A site that mixes greasy side chains with acidic ones and exposed backbone poses a double problem: a binder must cover the nonpolar surface while finding partners for the polar groups it shields from water. The target here is AF_1994, an uncharacterized protein from Archaeoglobus fulgidus, and the binder is a nanobody.

Target sequence: SVTVGHTTVYYTNVPDAKAEVLAGYLQEEFGFTSDTDILLSMSGNEYEVRIPSSYSSPSEVEESFKVYFALLASRVSEEVFFGSPVKLVLVTHQNDELFAVKNQYSFEKAGRVFVYFKGVDREQAFNLANYLESLVGENYDWDVIFEQSEGVYHVVPFVGINDASELTPEMENSYQSMATELEDVLGGDVVVHLVNFEGYEVAAFEG

Starting nanobody: QGQLVESGGGLVQPGGSLRLSCADAGSTFSSYYMAWYRQAPGKERELVARITSGDSTNYADFVKGRFTISRDNAKSTLYLQMNSLKPEDTAMYYCARVRYPGSSFGYDYWGQGTRVTVSA

Folding the sequences together gives this model.
Amino acid sequence: SVTVGHTTVYYTNVPDAKAEVLAGYLQEEFGFTSDTDILLSMSGNEYEVRIPSSYSSPSEVEESFKVYFALLASRVSEEVFFGSPVKLVLVTHQNDELFAVKNQYSFEKAGRVFVYFKGVDREQAFNLANYLESLVGENYDWDVIFEQSEGVYHVVPFVGINDASELTPEMENSYQSMATELEDVLGGDVVVHLVNFEGYEVAAFEG
Amino acid sequence: QGQLVESGGGLVQPGGSLRLSCADAGSTFSSYYMAWYRQAPGKERELVARITSGDSTNYADFVKGRFTISRDNAKSTLYLQMNSLKPEDTAMYYCARVRYPGSSFGYDYWGQGTRVTVSA
Repeated sequence: SVTVGHTTVYYTNVPDAKAEVLAGYLQEEFGFTSDTDILLSMSGNEYEVRIPSSYSSPSEVEESFKVYFALLASRVSEEVFFGSPVKLVLVTHQNDELFAVKNQYSFEKAGRVFVYFKGVDREQAFNLANYLESLVGENYDWDVIFEQSEGVYHVVPFVGINDASELTPEMENSYQSMATELEDVLGGDVVVHLVNFEGYEVAAFEG
Repeated sequence: QGQLVESGGGLVQPGGSLRLSCADAGSTFSSYYMAWYRQAPGKERELVARITSGDSTNYADFVKGRFTISRDNAKSTLYLQMNSLKPEDTAMYYCARVRYPGSSFGYDYWGQGTRVTVSA
């Protein structure tokens, strides 16, 4: 096993160095203050990471946490395992499975702006991350999905409102300006889709 | 930048009032909720109140009606107006940026806290 802070990783079929990087990554991500045992294994070419929680049953896990956990799988894949397939499994303290996710995206970042991308160039994802970080600064958390479909770039930032009724004129103006500016940054047609933390779209803005 | 700084705590008699402030470098593109949490000695940290970027509010049952959360985007400041304080409100109060609200499991960014003591 390997320990960083309160995070101990028990591992099989995985190099010591990767287990240590995982321990450090999860310690920083979750900030565990109590000793926490992570199980890491590899079967075929997929890493499985079992993360304990205080949840007692699947019905206790909020949709917003499931969305977060799914995005975390992509970050762990890229940041710890160099893009290898990753399955994250949320478990009880008795190691009973609550739910599992696999990485779905590649990942780029600038500061704490996290861009999860598919079907676009990594350079474009990097340009998007830097542009967004220039707007909000290095210490503001922002998860953004970035895809291309039928010649249109779809930029999907997660936002801290529950539904369209919370959208202010200031937010509308700001996101419309962003959609317009992103056409220059990305070199094509852009739609910005605002989604809430359960993954539902609350507004869209065409560049 | 990125540092949340709480202020406004102190010693107050039961039934009194305090206004807590939290300085943050806010943004119109904000991707998170702002919240106040508290932690009494020997107890787990608990949500007091939460506010969205669109000023929708949510309060813990134990404080509803007595406390008001608000924000001033021009000053990048979060507030908690606390009225009708009770001894059980004694705690360290923390400002937070809360990205994925729900269970206690997920990541948040915290200030250092300001102490509120309510005693006769």

Every structure and effect described here is computed by a prediction model, and no binding has been measured. Residues are numbered sequentially along each chain, not by an antibody scheme. All changes are in the binder, and each mutant is built on and compared with the template, the best design so far.

## Mutant 1: CDR1

What does one extra methyl group do in S30T?

Predicted affinity rises sharply. The starting nanobody has no reliable placement on the target, whereas this mutant docks, with the backbone of T30 hydrogen bonding to target Y140 and to the backbone of target G160. Serine could make the same bonds, so the branched threonine may help by shaping the loop. This mutant becomes the template.

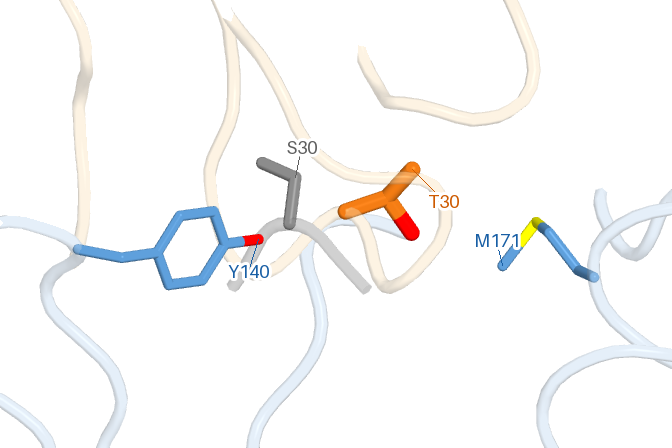
S30T beside target Y140 and M171, with the old side chain in gray, the new one in orange and target residues in blue. Each close-up shows one of several predicted models, with close polar atoms joined by dashes; a bond that most other predictions lack is treated as absent in the text.

## Mutant 2: CDR1 and CDR3

How does T30S/Y33W/P101S fare?

The predicted effect is strongly negative, and the model can no longer place the binder with confidence. In the template, binder Y33 lies against target G160 and F197 and hydrogen bonds to target N162. Tryptophan is bulkier and lacks the hydroxyl, so it may fit badly, though the other two changes could share the blame. The template stays.

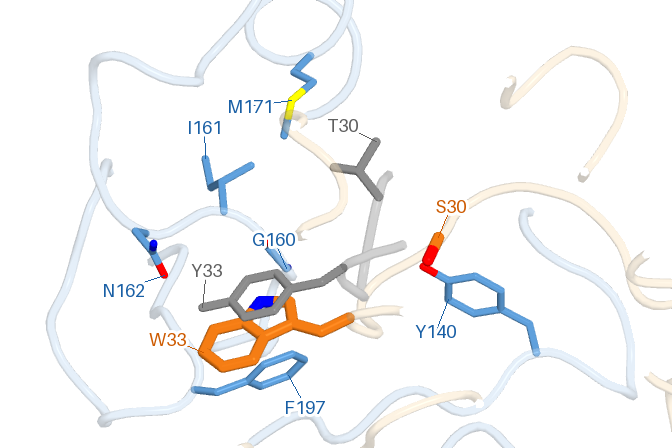
Y33W and T30S with target Y140, G160, N162 and F197.

## Mutant 3: CDR1 and CDR3

What if the tryptophan goes elsewhere, as in F29W/T30S/P101S?

Predicted affinity is essentially unchanged, and the template is kept. W29 occupies the same largely hydrophobic pocket as F29, formed by target L135, V136, W142, S174, Y175 and M178, and adds a backbone hydrogen bond to Y175. Binder S30 loses the bond to target Y140 but touches target M171, while S101 retains the backbone bond to target S64. The pocket appears to accept either ring. Since both serines recur here, Y33W becomes the likelier cause of the previous loss.

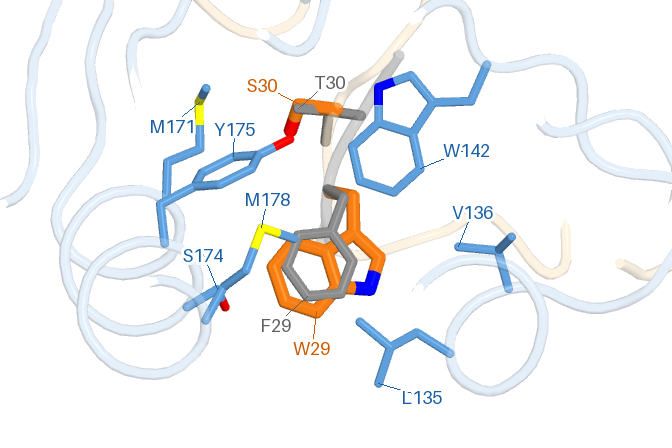
F29W and T30S among target L135, V136, W142, M171, Y175 and M178.

## Mutant 4: CDR3

Does P101S matter on its own?

It probably reduces predicted affinity, so it is not adopted. The backbone bond to target S64 survives and the serine even gains contact with target E62, so the contacts do not explain a loss. Proline restricts the backbone and may hold CDR3 in a useful shape.

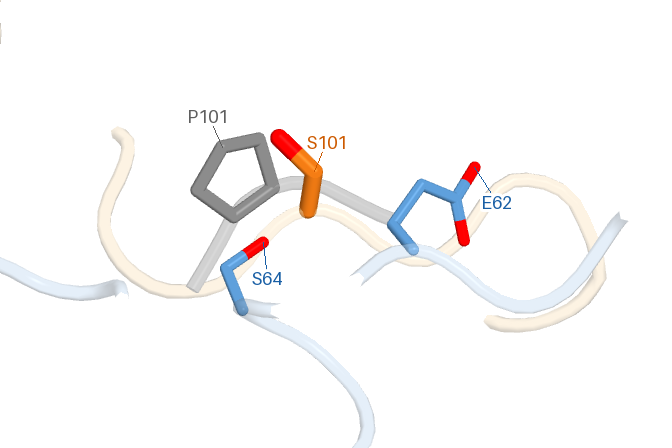
P101S near target E62 and S64.

## Mutant 5: CDR1 and CDR3

What follows when leucine replaces a ring in T30S/P101S/F105L?

Predicted affinity falls steeply, and the template stands. Binder F105 nestles among target F30, F32, S53 and F65, but leucine reaches only F65. The two serines make the same contacts as in mutant 3, which suggests that much of the cost comes from leaving this aromatic cluster underfilled.

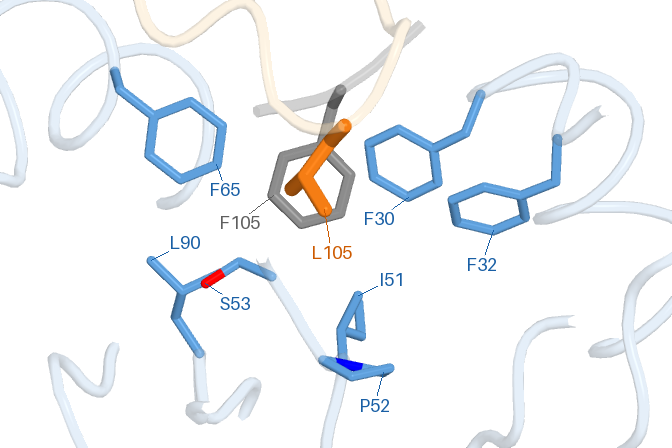
F105L with target F30, F32, S53, F65 and L90.

## Mutant 6: CDR1 and CDR3

What is the effect of T30S/S31G/P101S?

This combination is expected to reduce affinity and is set aside. Binder S31 rests against target Y140 and W142, its hydroxyl bonding to Y140 and to the backbone of target D141. Glycine keeps only a backbone bond to Y140. Next door, S30 loses the hydrogen bonds that T30 makes, although S101 still holds target S64. A missing hydroxyl and a more flexible backbone plausibly loosen this stretch of CDR1.

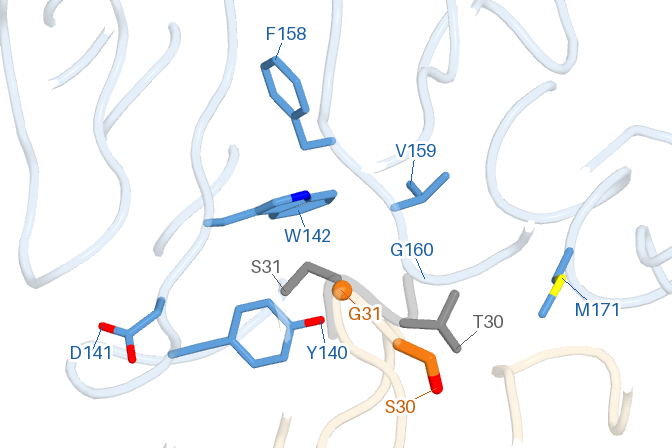
S31G and T30S beside target Y140, D141, W142 and G160.

## Mutant 7: CDR1 and CDR3

Where do two smaller side chains, T30S/Y107T, lead?

The predicted effect is positive, and this becomes the template. Binder Y107 has no persistent contact, whereas T107 sits against target Y68. S30 keeps the backbone bonds to target Y140 and G160 and touches M171. Elsewhere, binder S56 gains a backbone bond to target E166, and binder Y100 reaches target L71.

With serine restored at position 30, this design differs from the start only by Y107T. Threonine at 30 is therefore dispensable here, perhaps because the smaller residue at 107 lets CDR3 settle onto the target.

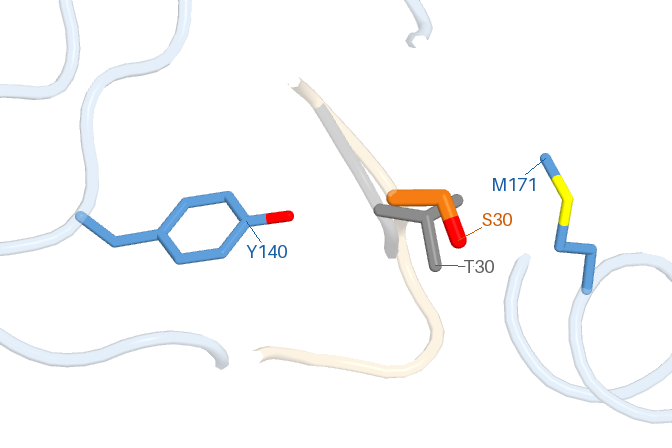
T30S next to target Y140 and M171.

## Mutant 8: CDR1 and CDR3

How does the new template respond to S27D/T28P/V98I?

Predicted affinity holds about level, so the changes are not kept. D27 hydrogen bonds to target Y140, which serine merely touches. P28 also leans on Y140, giving up threonine's contact with target E170 and its bond to S174. Binder F29 and Y32 gain bonds to target Y140 and D141 respectively, but F29 loses target M178. Either residue at 98 only grazes target F197. The gains and losses may simply cancel.

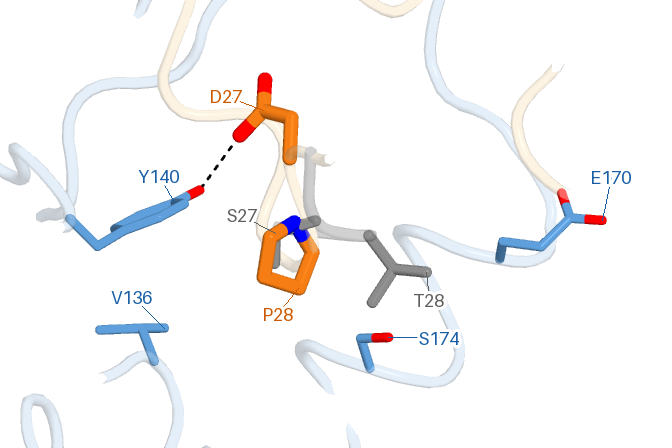
T28P and S27D with target V136, Y140, E170 and S174.

## Mutant 9: CDR3

What does a positive charge bring in S104R?

Predicted affinity falls, leaving the template in place. Like serine, the arginine only brushes target S54 and Y55, and it finds no acidic partner. Meanwhile, binder S56 loses its bonds to target E166 and binder Y100 loses target L71. The long side chain may shift the binder without offering anything in return.

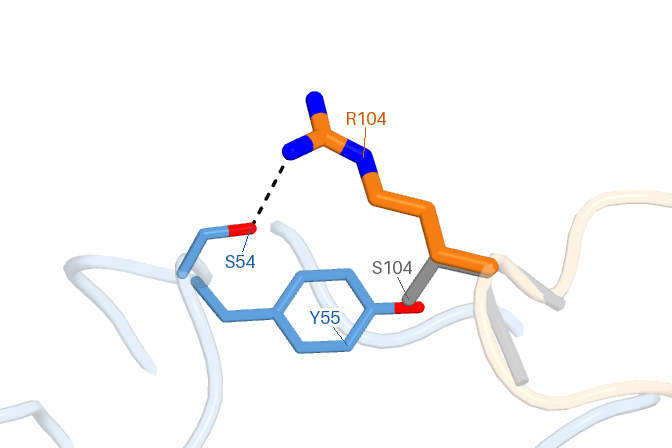
S104R near target S54 and Y55.

## Mutant 10: CDR1 and CDR3

What happens when opposite charges enter the two loops in S31D/P101S/S104R?

A large drop in affinity is predicted, no dependable docked structure remains, and the mutant is discarded. Aspartate replaces the hydroxyl that bonds to target Y140 and the D141 backbone with a group that normally cannot donate a hydrogen bond and may be repelled by D141. However, P101S is probably unfavorable alone and S104R is unfavorable on this template, so S31D cannot take all the blame.

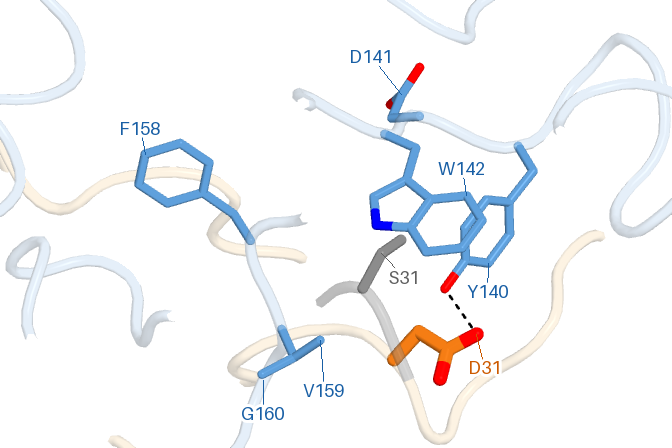
S31D among target Y140, D141, W142 and F158.

## Mutant 11: CDR1 and CDR3

How do earlier changes combine with a new one in S27D/T28P/S104R/G106T?

Together they are expected to enhance affinity slightly, and all are carried into the template. CDR1 rearranges as in mutant 8, with D27 and P28 engaging target Y140. This time R104 forms a salt bridge with target E60, lies along Y55 and bonds to the backbone of S54, although binder S56 loses its backbone bond to target E166. Like glycine, T106 makes no lasting contact. It might orient the arginine by stiffening the loop, but no mutant isolates that effect.

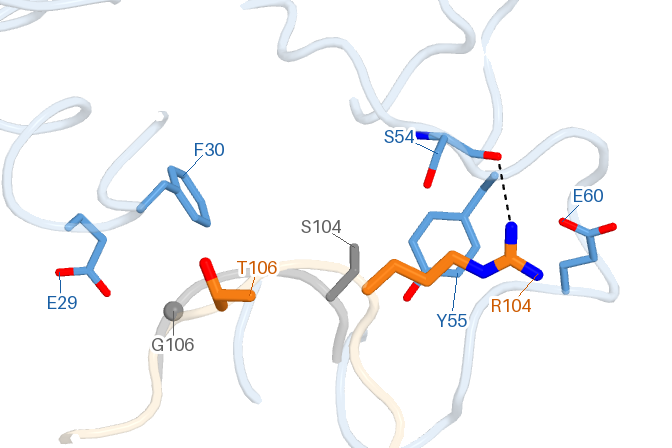
S104R and G106T with target F30, S54, Y55 and E60.

## Mutant 12: CDR3

What comes of G102A/R104T/T106G?

The predicted effect is roughly neutral, and the template is retained. T104 still touches target Y55 but lacks the salt bridge and the bond to target S54. A102 adds packing against target F65, and G106 remains out of contact. Either the new packing compensates or the salt bridge contributes little, as is common for ion pairs near water.

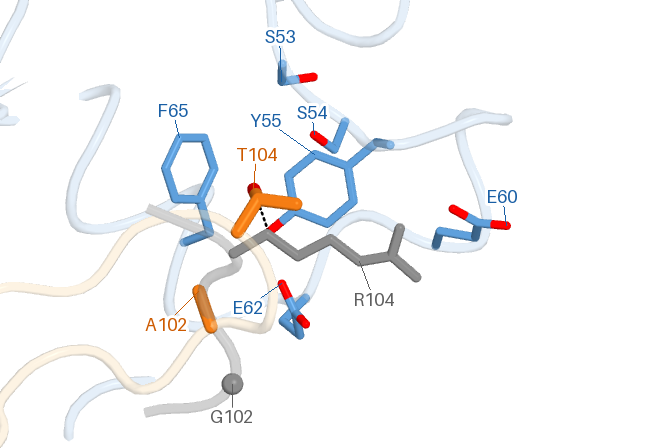
R104T and G102A beside target S54, Y55, E60 and F65.

## Mutant 13: CDR1 and CDR3

What does more backbone freedom do in P28T/P101S/T106G?

It lowers predicted affinity, and the mutant is dropped. T28 leaves target Y140 and scarcely reaches S174, while S101 keeps its bond to target S64 but loses F197. Position 106 still makes no steady contact. Binder F29 regains target M178, yet binder S30, Y100 and R104 lose interactions with target Y140, V67 and S54 respectively. Such scattered losses would fit looser loops, without singling out one change.

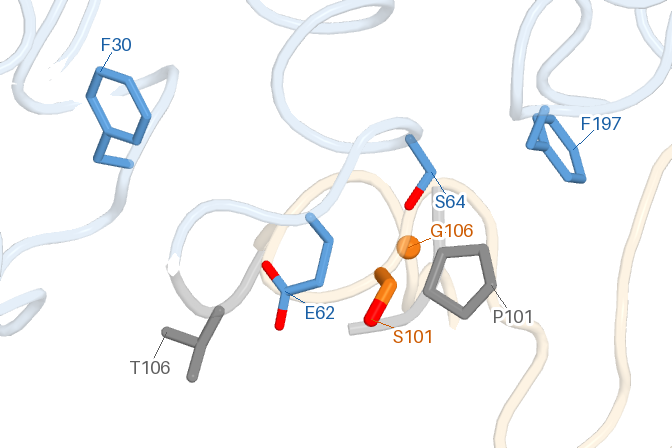
P101S and T106G with target F30, E62, S64 and F197.

## Mutant 14: CDR3

What do the added polar groups of G102S/S103D contribute?

Predicted affinity hardly moves, so the template stays. Both original residues only skim target Y55 and E62. S102 hydrogen bonds to both and touches target F65, while binder P101 and R104 add interactions with target S64 and S54 respectively. D103 makes a backbone bond to target E62 but brings its own negative charge close to it. Repulsion and the cost of shedding water may offset the new bonds.

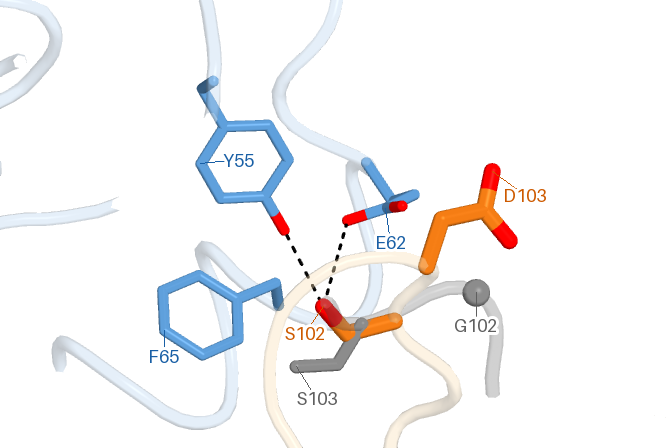
G102S and S103D near target Y55, E62 and F65.

## What the predictions favor

The best design overall is mutant 11, which is S27D/T28P/S104R/G106T/Y107T relative to the start. Its interface is confidently modelled, and its predicted affinity is far above that of the starting nanobody.

Final nanobody: QGQLVESGGGLVQPGGSLRLSCADAGDPFSSYYMAWYRQAPGKERELVARITSGDSTNYADFVKGRFTISRDNAKSTLYLQMNSLKPEDTAMYYCARVRYPGSRFTTDYWGQGTRVTVSA

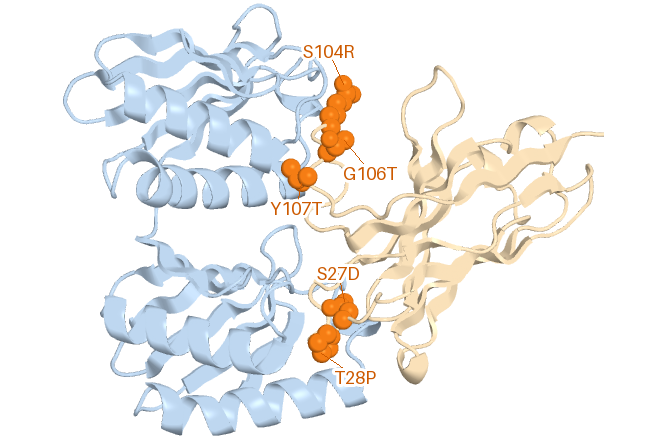
The whole final complex, with the target in pale blue, the binder in pale orange and side chains that differ from the start as orange spheres.

The predictions favor an aromatic anchor in each of two binder loops: phenylalanine, or apparently tryptophan, at 29 for the pocket around target W142 and Y175, and phenylalanine at 105 for the cluster of target F30, F32 and F65. Small hydroxyl residues at binder 30 and 31 suit the close approach to target Y140 and G160, and binder Y33 covers target F197 while bonding to N162. Binder R99 and Y100 engage target D143, and CDR2 meets target E166, though these positions are never varied.

In CDR3, the predictions also favor proline at 101 and a compact threonine at 107. Arginine at 104 seems optional, and suitable only where it reaches target E60. The changes to avoid, each inferred from combined mutants, are glycine or aspartate at 31, tryptophan at 33 and leucine at 105. Extra polar contacts around these anchors bring little predicted gain, so keeping the aromatic sites filled and the loops in shape appears to matter most.